# Mutating a minibinder against a Vibrio V-type ATPase subunit

The target is a V-type ATPase subunit from Vibrio, or possibly one domain of it.

Target sequence: MRVFMETELKLSELKELVTTKDVIVLTSIEEPAVSWLIDCYQENADIQIIENAHQLDTEAILSQCRSSLNESKKVILTAQFRSQLPIINIASLCNEQRKSLINIELLGWDEDKRVPHSYSSF

Starting binder sequence: NHLSKRARKLLKKFEAEAQLTLQFIRQGKRDQATLAYEDGAGAKDYILEHVGDELSPAEERALRARYEEIRRAYRAAYGQ

Predicted complex (target, then binder):
């Protein structure tokens, strides 16, 4: 069961959450917030980014996640809503491989600072 | 629009999750329907608790009625 809550964003805390997990499901109702985080990690060879993962079917998502985890890479999956993703299947894959999973929902965008200003993790 | 940017985004999230709940029910995707339903319920509760004072009485009634519609559909599909 998910408890909906919003945490005041410290940029370092968000980056720490992203860097300490193996699979990150990253969602936002704010497109710039997702783009900002992708830009932070786009050139990192140890991170596989699956943008708009909700446009892929379950088998494609799981195949890409499995391949990346077998290579000891982290995976960032993006979508608008986590319910659009096969989260139960992704969680089962992570458990099978003893990898961690986090869902991060970015809840707002600060236009002046050009950073996410709040998030929920679960 | 009289609503803050934050309130508008939360209402948009609620409505999207509501529509996804009904869509996943129709598709027989129970796990995703459950997740959309739970996230939609959480969004409704958060709206009423934190930005509810921005809603007119009619807007609050509409939000609650929409949630009840989704709840009834979800329970008809899975809750009995």
């Amino acid at each position: 069961m998910r408890v909906f809550m919003e945490t005041e964003l410290k940029l370092s805390e968000l980056k720490e959450l992203v860097t300490t997990k193996d699979v990150i499901v990253l969602t936002s109702i704010e497109e710039p917030a997702v783009s900002w985080l992708i830009d932070c990690y786009q050139e990192n060879a140890d991170i596989q980014i699956i943008e708009n993962a909700h446009q892929l079917d379950t088998e494609a998502i799981l195949s890409q996640c499995r391949s990346s985890l077998n290579e000891s890479k982290k995976v960032i999956l993006t979508a608008q809503f986590r319910s659009q993703l096969p989260i139960i299947n992704i969680a089962s894959l992570c458990n099978e491989q003893r990898k961690s999973l986090i869902n991060i929902e970015l809840l707002g965008w600060d236009e002046d600072k050009r950073v996410p200003h709040s998030y929920s993790s679960f | 629009n009289h609503l803050s940017k934050r309130a508008r985004k939360l209402l948009k999230k609620f409505e999207a999750e509501a529509q996804l709940t009904l869509q996943f029910i129709r598709q027989g995707k129970r796990d995703q329907a459950t997740l959309a339903y739970e996230d939609g319920a959480g969004a409704k509760d958060y709206i009423l608790e934190h930005v509810g004072d921005e809603l007119s009485p009619a807007e609050e009634r509409a939000l609650r009625a929409r949630y009840e519609e989704i709840r009834r559909a979800y329970r008809a599909a899975y809750g009995q």

All structures and outcomes described here are computed predictions, not laboratory measurements.

## 1. Ala16Val + Gln32Tyr

Ala16, on the binder's first helix, rests against target Phe81, while Gln32, on the second, hydrogen-bonds to the backbone of target Ser83. Mutating both is computed to be unfavorable, so the starting binder remains the parent sequence. Tyr32 reaches target Ile88 and Asn89 instead, the binder shifts, and its positions 16, 17 and 20 lose their packing on Phe81. The new contacts apparently cannot repay that loss.

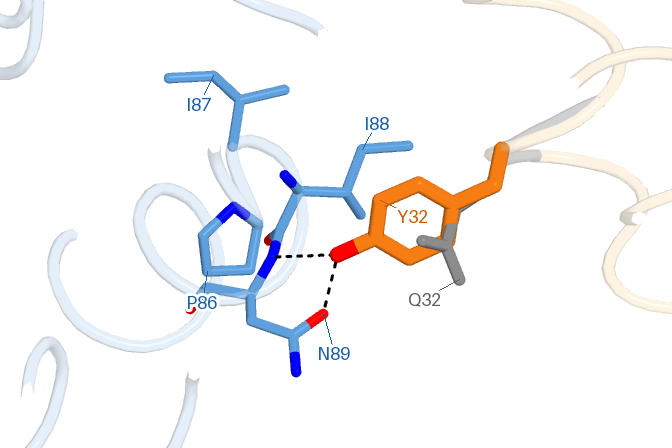
Gln32Tyr near target Ile88 and Asn89, with the old side chain gray, the new one orange and target residues blue. Here and below, any dashes link polar atoms that lie close in one sampled model; the text goes by what most predictions agree on, which may be fewer bonds.

## 2. Asp31Tyr + Gln32His

Binder Asp31 lies against target Ile88, and neighboring Gln32 bonds to the target's Ser83 backbone. This pair is predicted to be very harmful. The binder can no longer be placed reliably, perhaps because two rings fit poorly here.

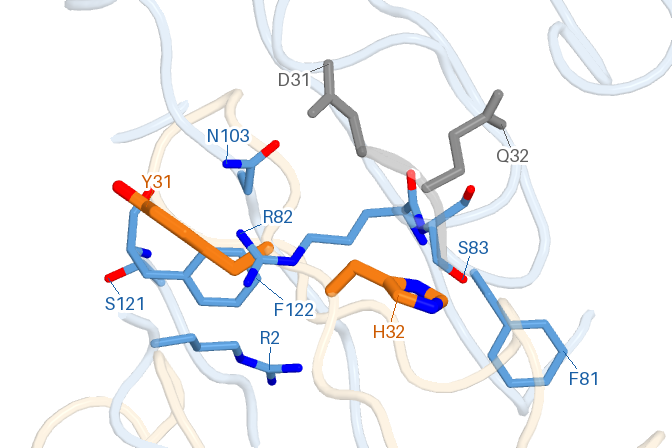
Asp31Tyr + Gln32His, with target Phe81, Arg82 and Ser83.

## 3. Glu17Tyr + Gln19Lys

In the first helix, Glu17 touches target Phe81 and hydrogen-bonds to target Ser83; Gln19 has no lasting contact. The design is computed to be unfavorable. Tyr17 keeps Phe81 but bonds to target Glu105 instead, which may explain why the binder shifts and its Leu35 leaves target Arg82.

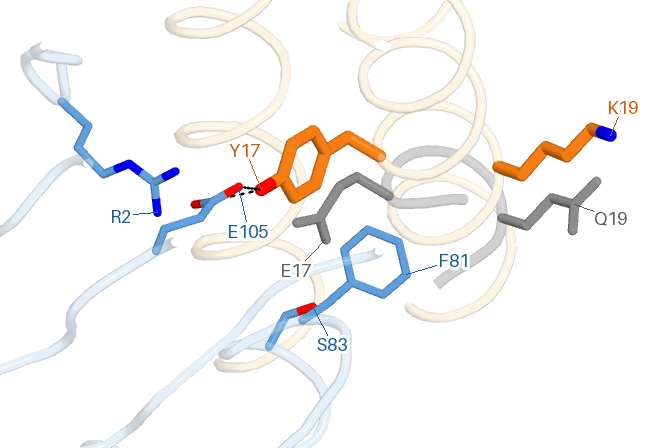
Glu17Tyr + Gln19Lys, with target Phe81, Ser83 and Glu105.

## 4. Leu35His + Ala36Gln

On the second helix, Leu35 nestles against target Arg82, Ser83 and Ile87, while Ala36 grazes Ser83. Replacing them is predicted to be very harmful. No dependable arrangement emerges, possibly because polar side chains disrupt a snug, partly hydrophobic contact.

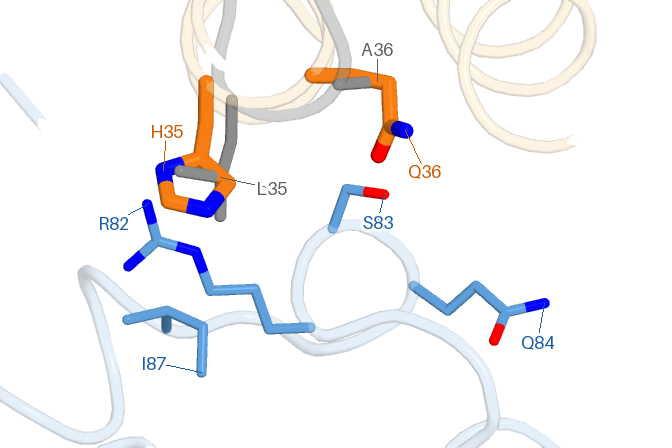
Leu35His + Ala36Gln, with target Arg82, Ser83 and Ile87.

## 5. Leu10Met + Phe24Val

Binder Leu10 has no steady partner, whereas Phe24 leans on target Ser83. The change is computed to be strongly unfavorable and leaves the complex uncertain. Valine may be too short to stand in for the ring.

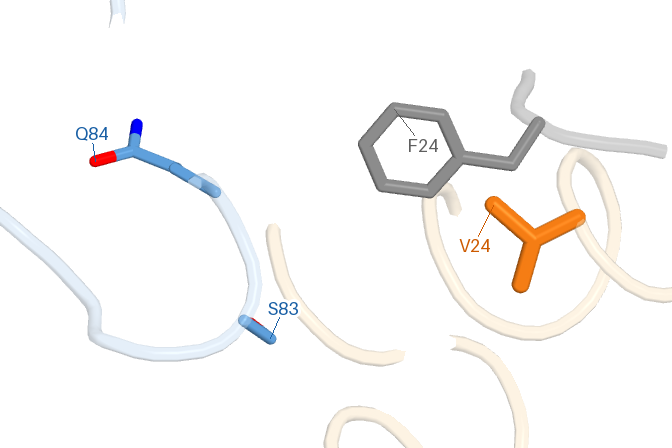
Phe24Val, with target Ser83 and Gln84.

## 6. Gln32Val + Ala36Leu

Both binder residues face target Ser83: Gln32 bonds to its backbone and Ala36 brushes it. These hydrophobic replacements are predicted to be very harmful. The new contacts cannot be trusted, but valine's side chain cannot hydrogen-bond, which plausibly contributes.

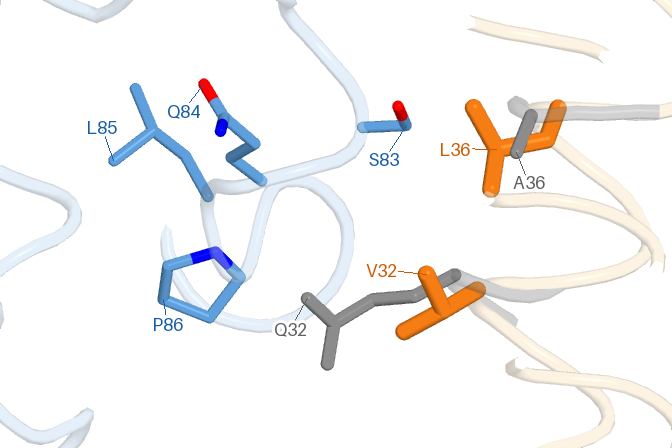
Gln32Val + Ala36Leu, with target Ser83 and Gln84.

## 7. Lys9Arg + Glu17Lys

Binder Lys9 touches target Ile29 and forms a salt bridge with target Glu30; binder Glu17 meets target Phe81 and Ser83. The result is computed to be strongly unfavorable. Without a reliable placement, the charge reversal at position 17 is only a suspect.

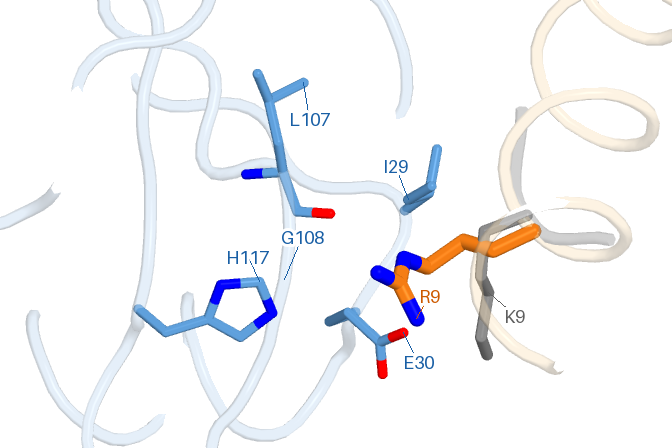
Lys9Arg, with target Ile29 and Glu30.

## 8. Ala16Asp + Glu17Phe

Binder Ala16 and Glu17 both press against target Phe81. Their mutation is predicted to be very harmful, and no convincing complex forms. One possible cost is burying aspartate's charge against a nonpolar ring.

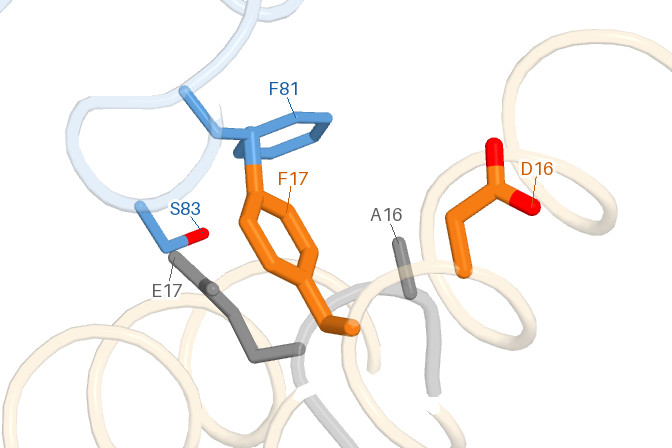
Ala16Asp + Glu17Phe, with target Phe81 and Ser83.

## 9. Lys5Tyr + Lys9Gln

Early in the first helix, Lys5 hardly reaches target Glu111, while Lys9 contacts target Ile29 and pairs with target Glu30. This design is computed to be favorable and becomes the parent sequence.

Tyr5 lies against target Gly108 and His117 and hydrogen-bonds to the target's Trp109 backbone. Gln9 holds Glu30 through a hydrogen bond, and binder Leu10 and Lys12 gain contacts with target Phe4 and Ile29, respectively. Tyrosine's ring and hydroxyl probably put an underused position to work, although neither mutation is tested alone.

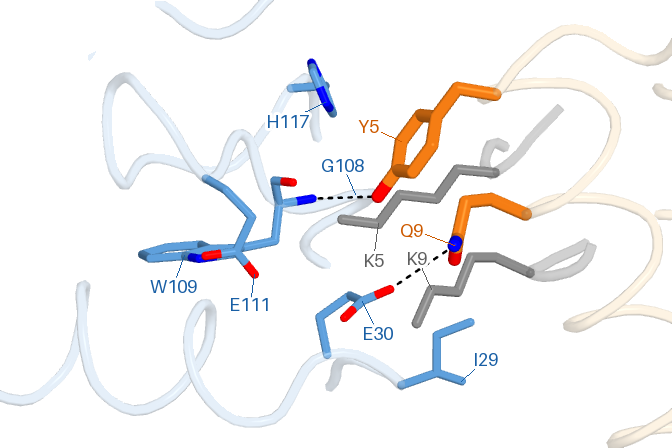
Lys5Tyr + Lys9Gln, with target Glu30, Gly108, Trp109 and His117.

## 10. Gln9Ser + Glu17Trp

In the new parent sequence, Gln9 bonds to target Glu30 and Glu17 rests on target Phe81. Changing both is predicted to be very harmful. Ser9 loses contact, probably because it is too short. Trp17 stays on Phe81, but the binder moves and its Tyr5 leaves target Gly108.

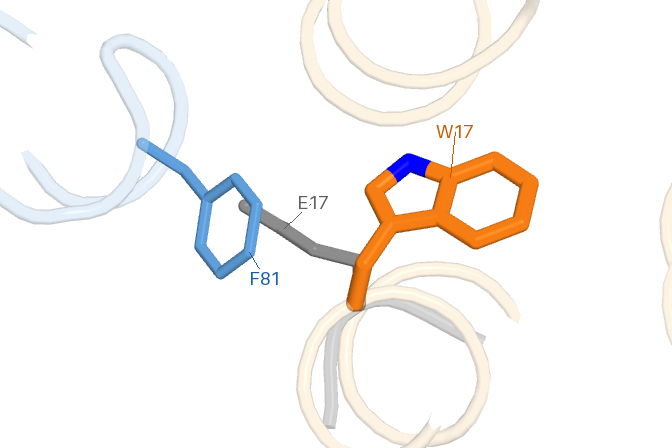
Glu17Trp, with target Phe81.

## 11. Phe24Gln + Gln32Ser

Binder Phe24 covers target Ser83 and Gln84, and binder Gln32 bonds to their backbone. The mutations are computed to be strongly unfavorable. Gln24 disengages and Ser32 only skims Ser83, suggesting a looser grip on this target helix. Farther away, binder Tyr5 and Leu10 also lose packing.

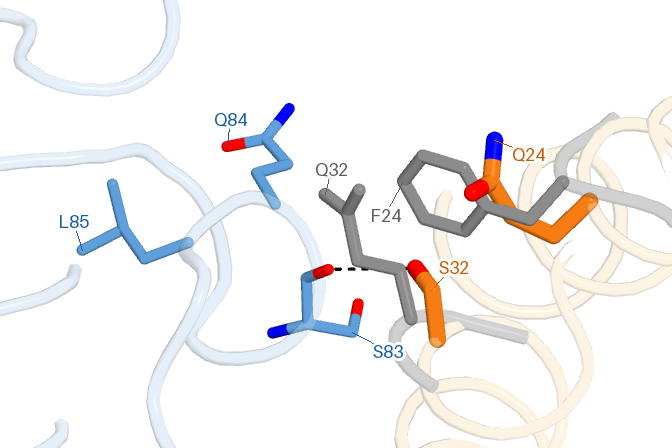
Phe24Gln + Gln32Ser, with target Ser83 and Gln84.

## 12. Leu20Phe + Asp39Arg

Binder Leu20 touches target Phe81, while binder Asp39 forms salt bridges with target Arg2 and Arg82. This design is predicted to be very harmful. Its placement is unresolved, but repulsion between the new arginine and those of the target is a reasonable explanation.

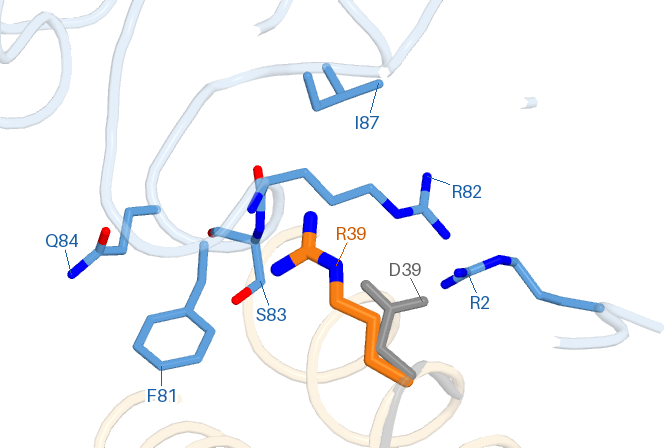
Asp39Arg, with target Arg2 and Arg82.

## 13. Lys12Ser + Leu35Phe

Binder Lys12 lies along target Ile29, and Leu35 against target Ser83 and Ile87. The pair is computed to be unfavorable. Phe35 adds contacts with target Arg82 and Ile88, while Ser12 nearly loses Ile29. That loss may outweigh the gains, or the ring may fit less well than leucine.

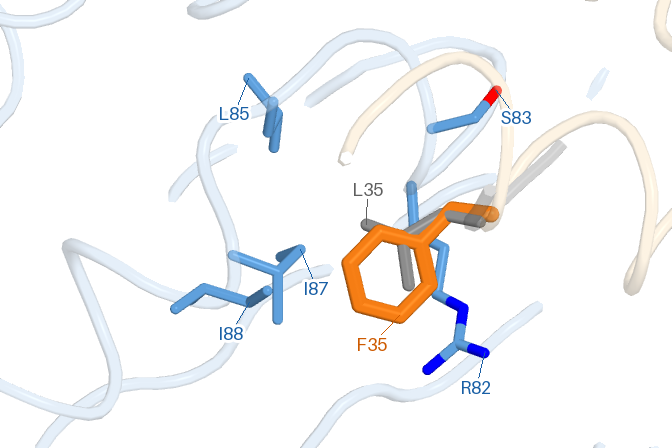
Leu35Phe, with target Arg82, Ser83, Ile87 and Ile88.

## 14. Glu17Ile + Phe24His

Binder Glu17 contacts target Phe81, and Phe24 contacts target Ser83 and Gln84. Replacing them is predicted to be harmful. Ile17 retains Phe81, but His24 finds no stable partner. The binder shifts, gaining contacts at target Ile29 and Glu30 while losing its Tyr5 packing and its Arg6 salt bridge to target Glu6, apparently a poor trade.

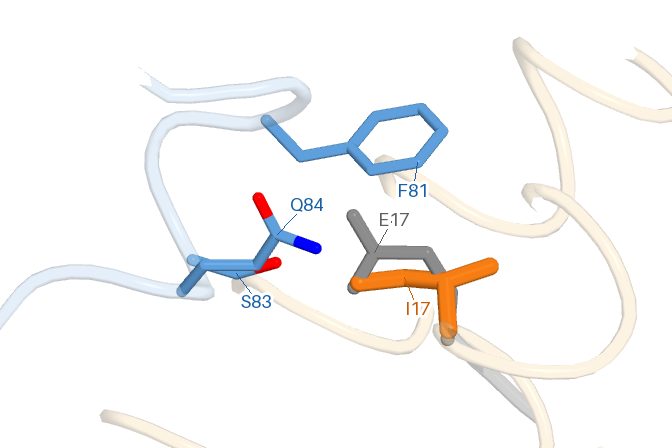
Glu17Ile, with target Phe81, Ser83 and Gln84.

## 15. Asp31Trp + Gln32Leu

Binder Asp31 touches target Ile88, and Gln32 bonds to the target backbone at Ser83 and Gln84. The design is computed to be strongly unfavorable, with no trustworthy arrangement. Leucine cannot supply those hydrogen bonds, and tryptophan may be too bulky.

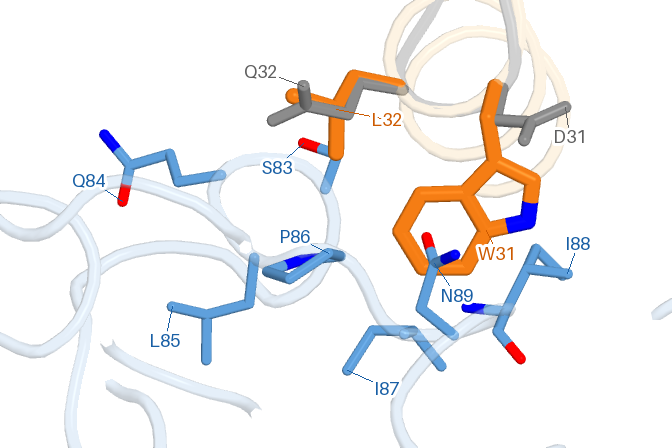
Asp31Trp + Gln32Leu, with target Ser83, Gln84 and Ile88.

## 16. Gln32Asn + Tyr46Met

Gln32 bonds to the target's Ser83 and Gln84 backbone. Farther along the second helix, Tyr46 touches target Phe4 and hydrogen-bonds to target Glu6. The mutations are predicted to be helpful, and both enter the parent sequence.

Asn32 keeps the Ser83 backbone bond and Met46 keeps Phe4, while the Gln84 and Glu6 bonds disappear, as does binder Leu10's contact with Phe4. The contacts alone do not explain the gain; a shorter amide or flexible methionine may simply fit more comfortably.

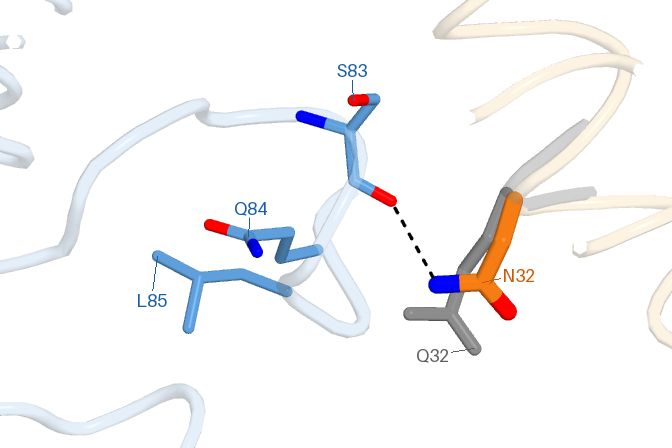
Gln32Asn, with target Ser83 and Gln84.

## 17. Gln9Lys + Glu17Tyr

Binder Gln9 now touches target Ile29 and bonds to the target's Glu30 and Leu107 backbone. Binder Glu17 meets target Phe81 and bonds to target Ser83. This combination is computed to be strongly unfavorable. Lys9 restores the Glu30 salt bridge and Tyr17 keeps Phe81, but losing Ile29, Leu107 and Ser83 probably matters more.

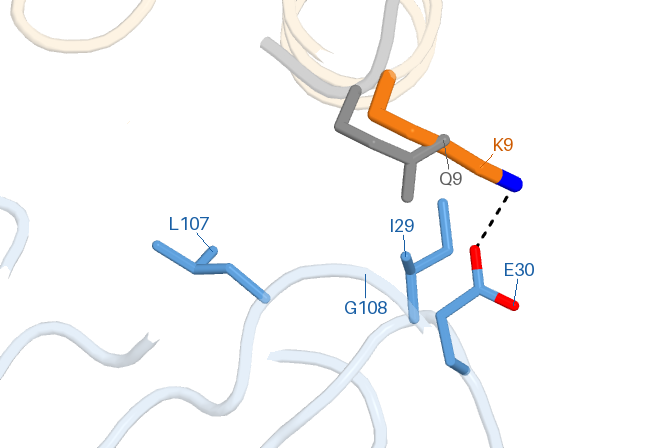
Gln9Lys, with target Ile29, Glu30 and Leu107.

## 18. Tyr5Gln + Glu17Met

Binder Tyr5 rests on target Gly108 and bonds to the target's Trp109 backbone, while Glu17 engages target Phe81 and Ser83. Mutating them is predicted to be very harmful. Gln5 bonds to target His117 instead, and Met17 retains only Phe81. The lost hydrogen bonds are a likely cost.

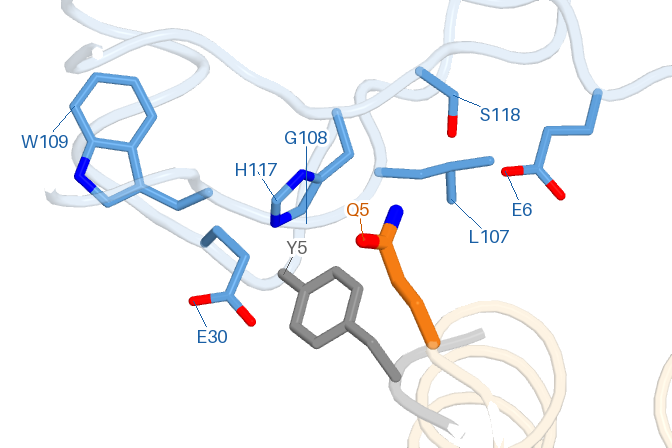
Tyr5Gln, with target Gly108, Trp109 and His117.

## What the predictions favor

The best is design 16, which carries Lys5Tyr + Lys9Gln + Gln32Asn + Tyr46Met. It is computed to be far more favorable than the start, and its interface is modelled with confidence.

Final binder sequence: NHLSYRARQLLKKFEAEAQLTLQFIRQGKRDNATLAYEDGAGAKDMILEHVGDELSPAEERALRARYEEIRRAYRAAYGQ

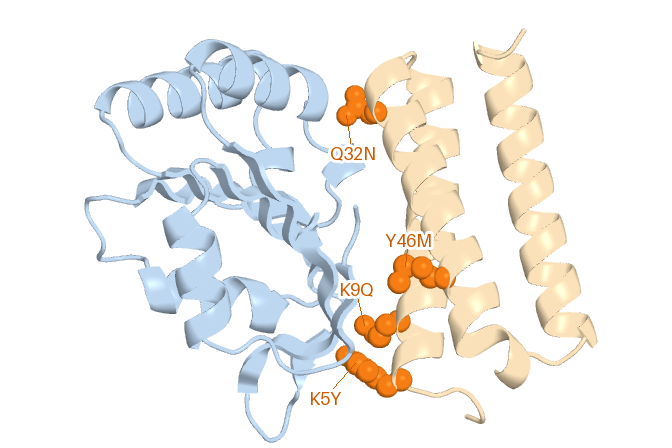
The final complex, with the target pale blue, the binder pale orange and mutated side chains as orange spheres.

Mutations come in pairs throughout, so preferences at single positions are inferences. On the binder's first helix, the predictions favor tyrosine at 5, against target Gly108 and Trp109, and glutamine at 9, linking target Glu30 and Leu107. Binder Lys12 and Lys13 reach target Ile29 and Glu105, respectively. Binder Ala16, Glu17 and Leu20 gather around target Phe81, and the ring of binder Phe24 covers target Ser83 and Gln84.

On the second helix, they favor an amide at 32 for the target's Ser83 backbone, leucine at 35 against target Ile87, an acid at 39 for target Arg82, and methionine at 46 against target Phe4.

Every design that replaces binder Glu17 or Phe24, or removes the amide at 32, is predicted to fare worse. The predictions also discourage large rings at 31 and a positive charge at 39.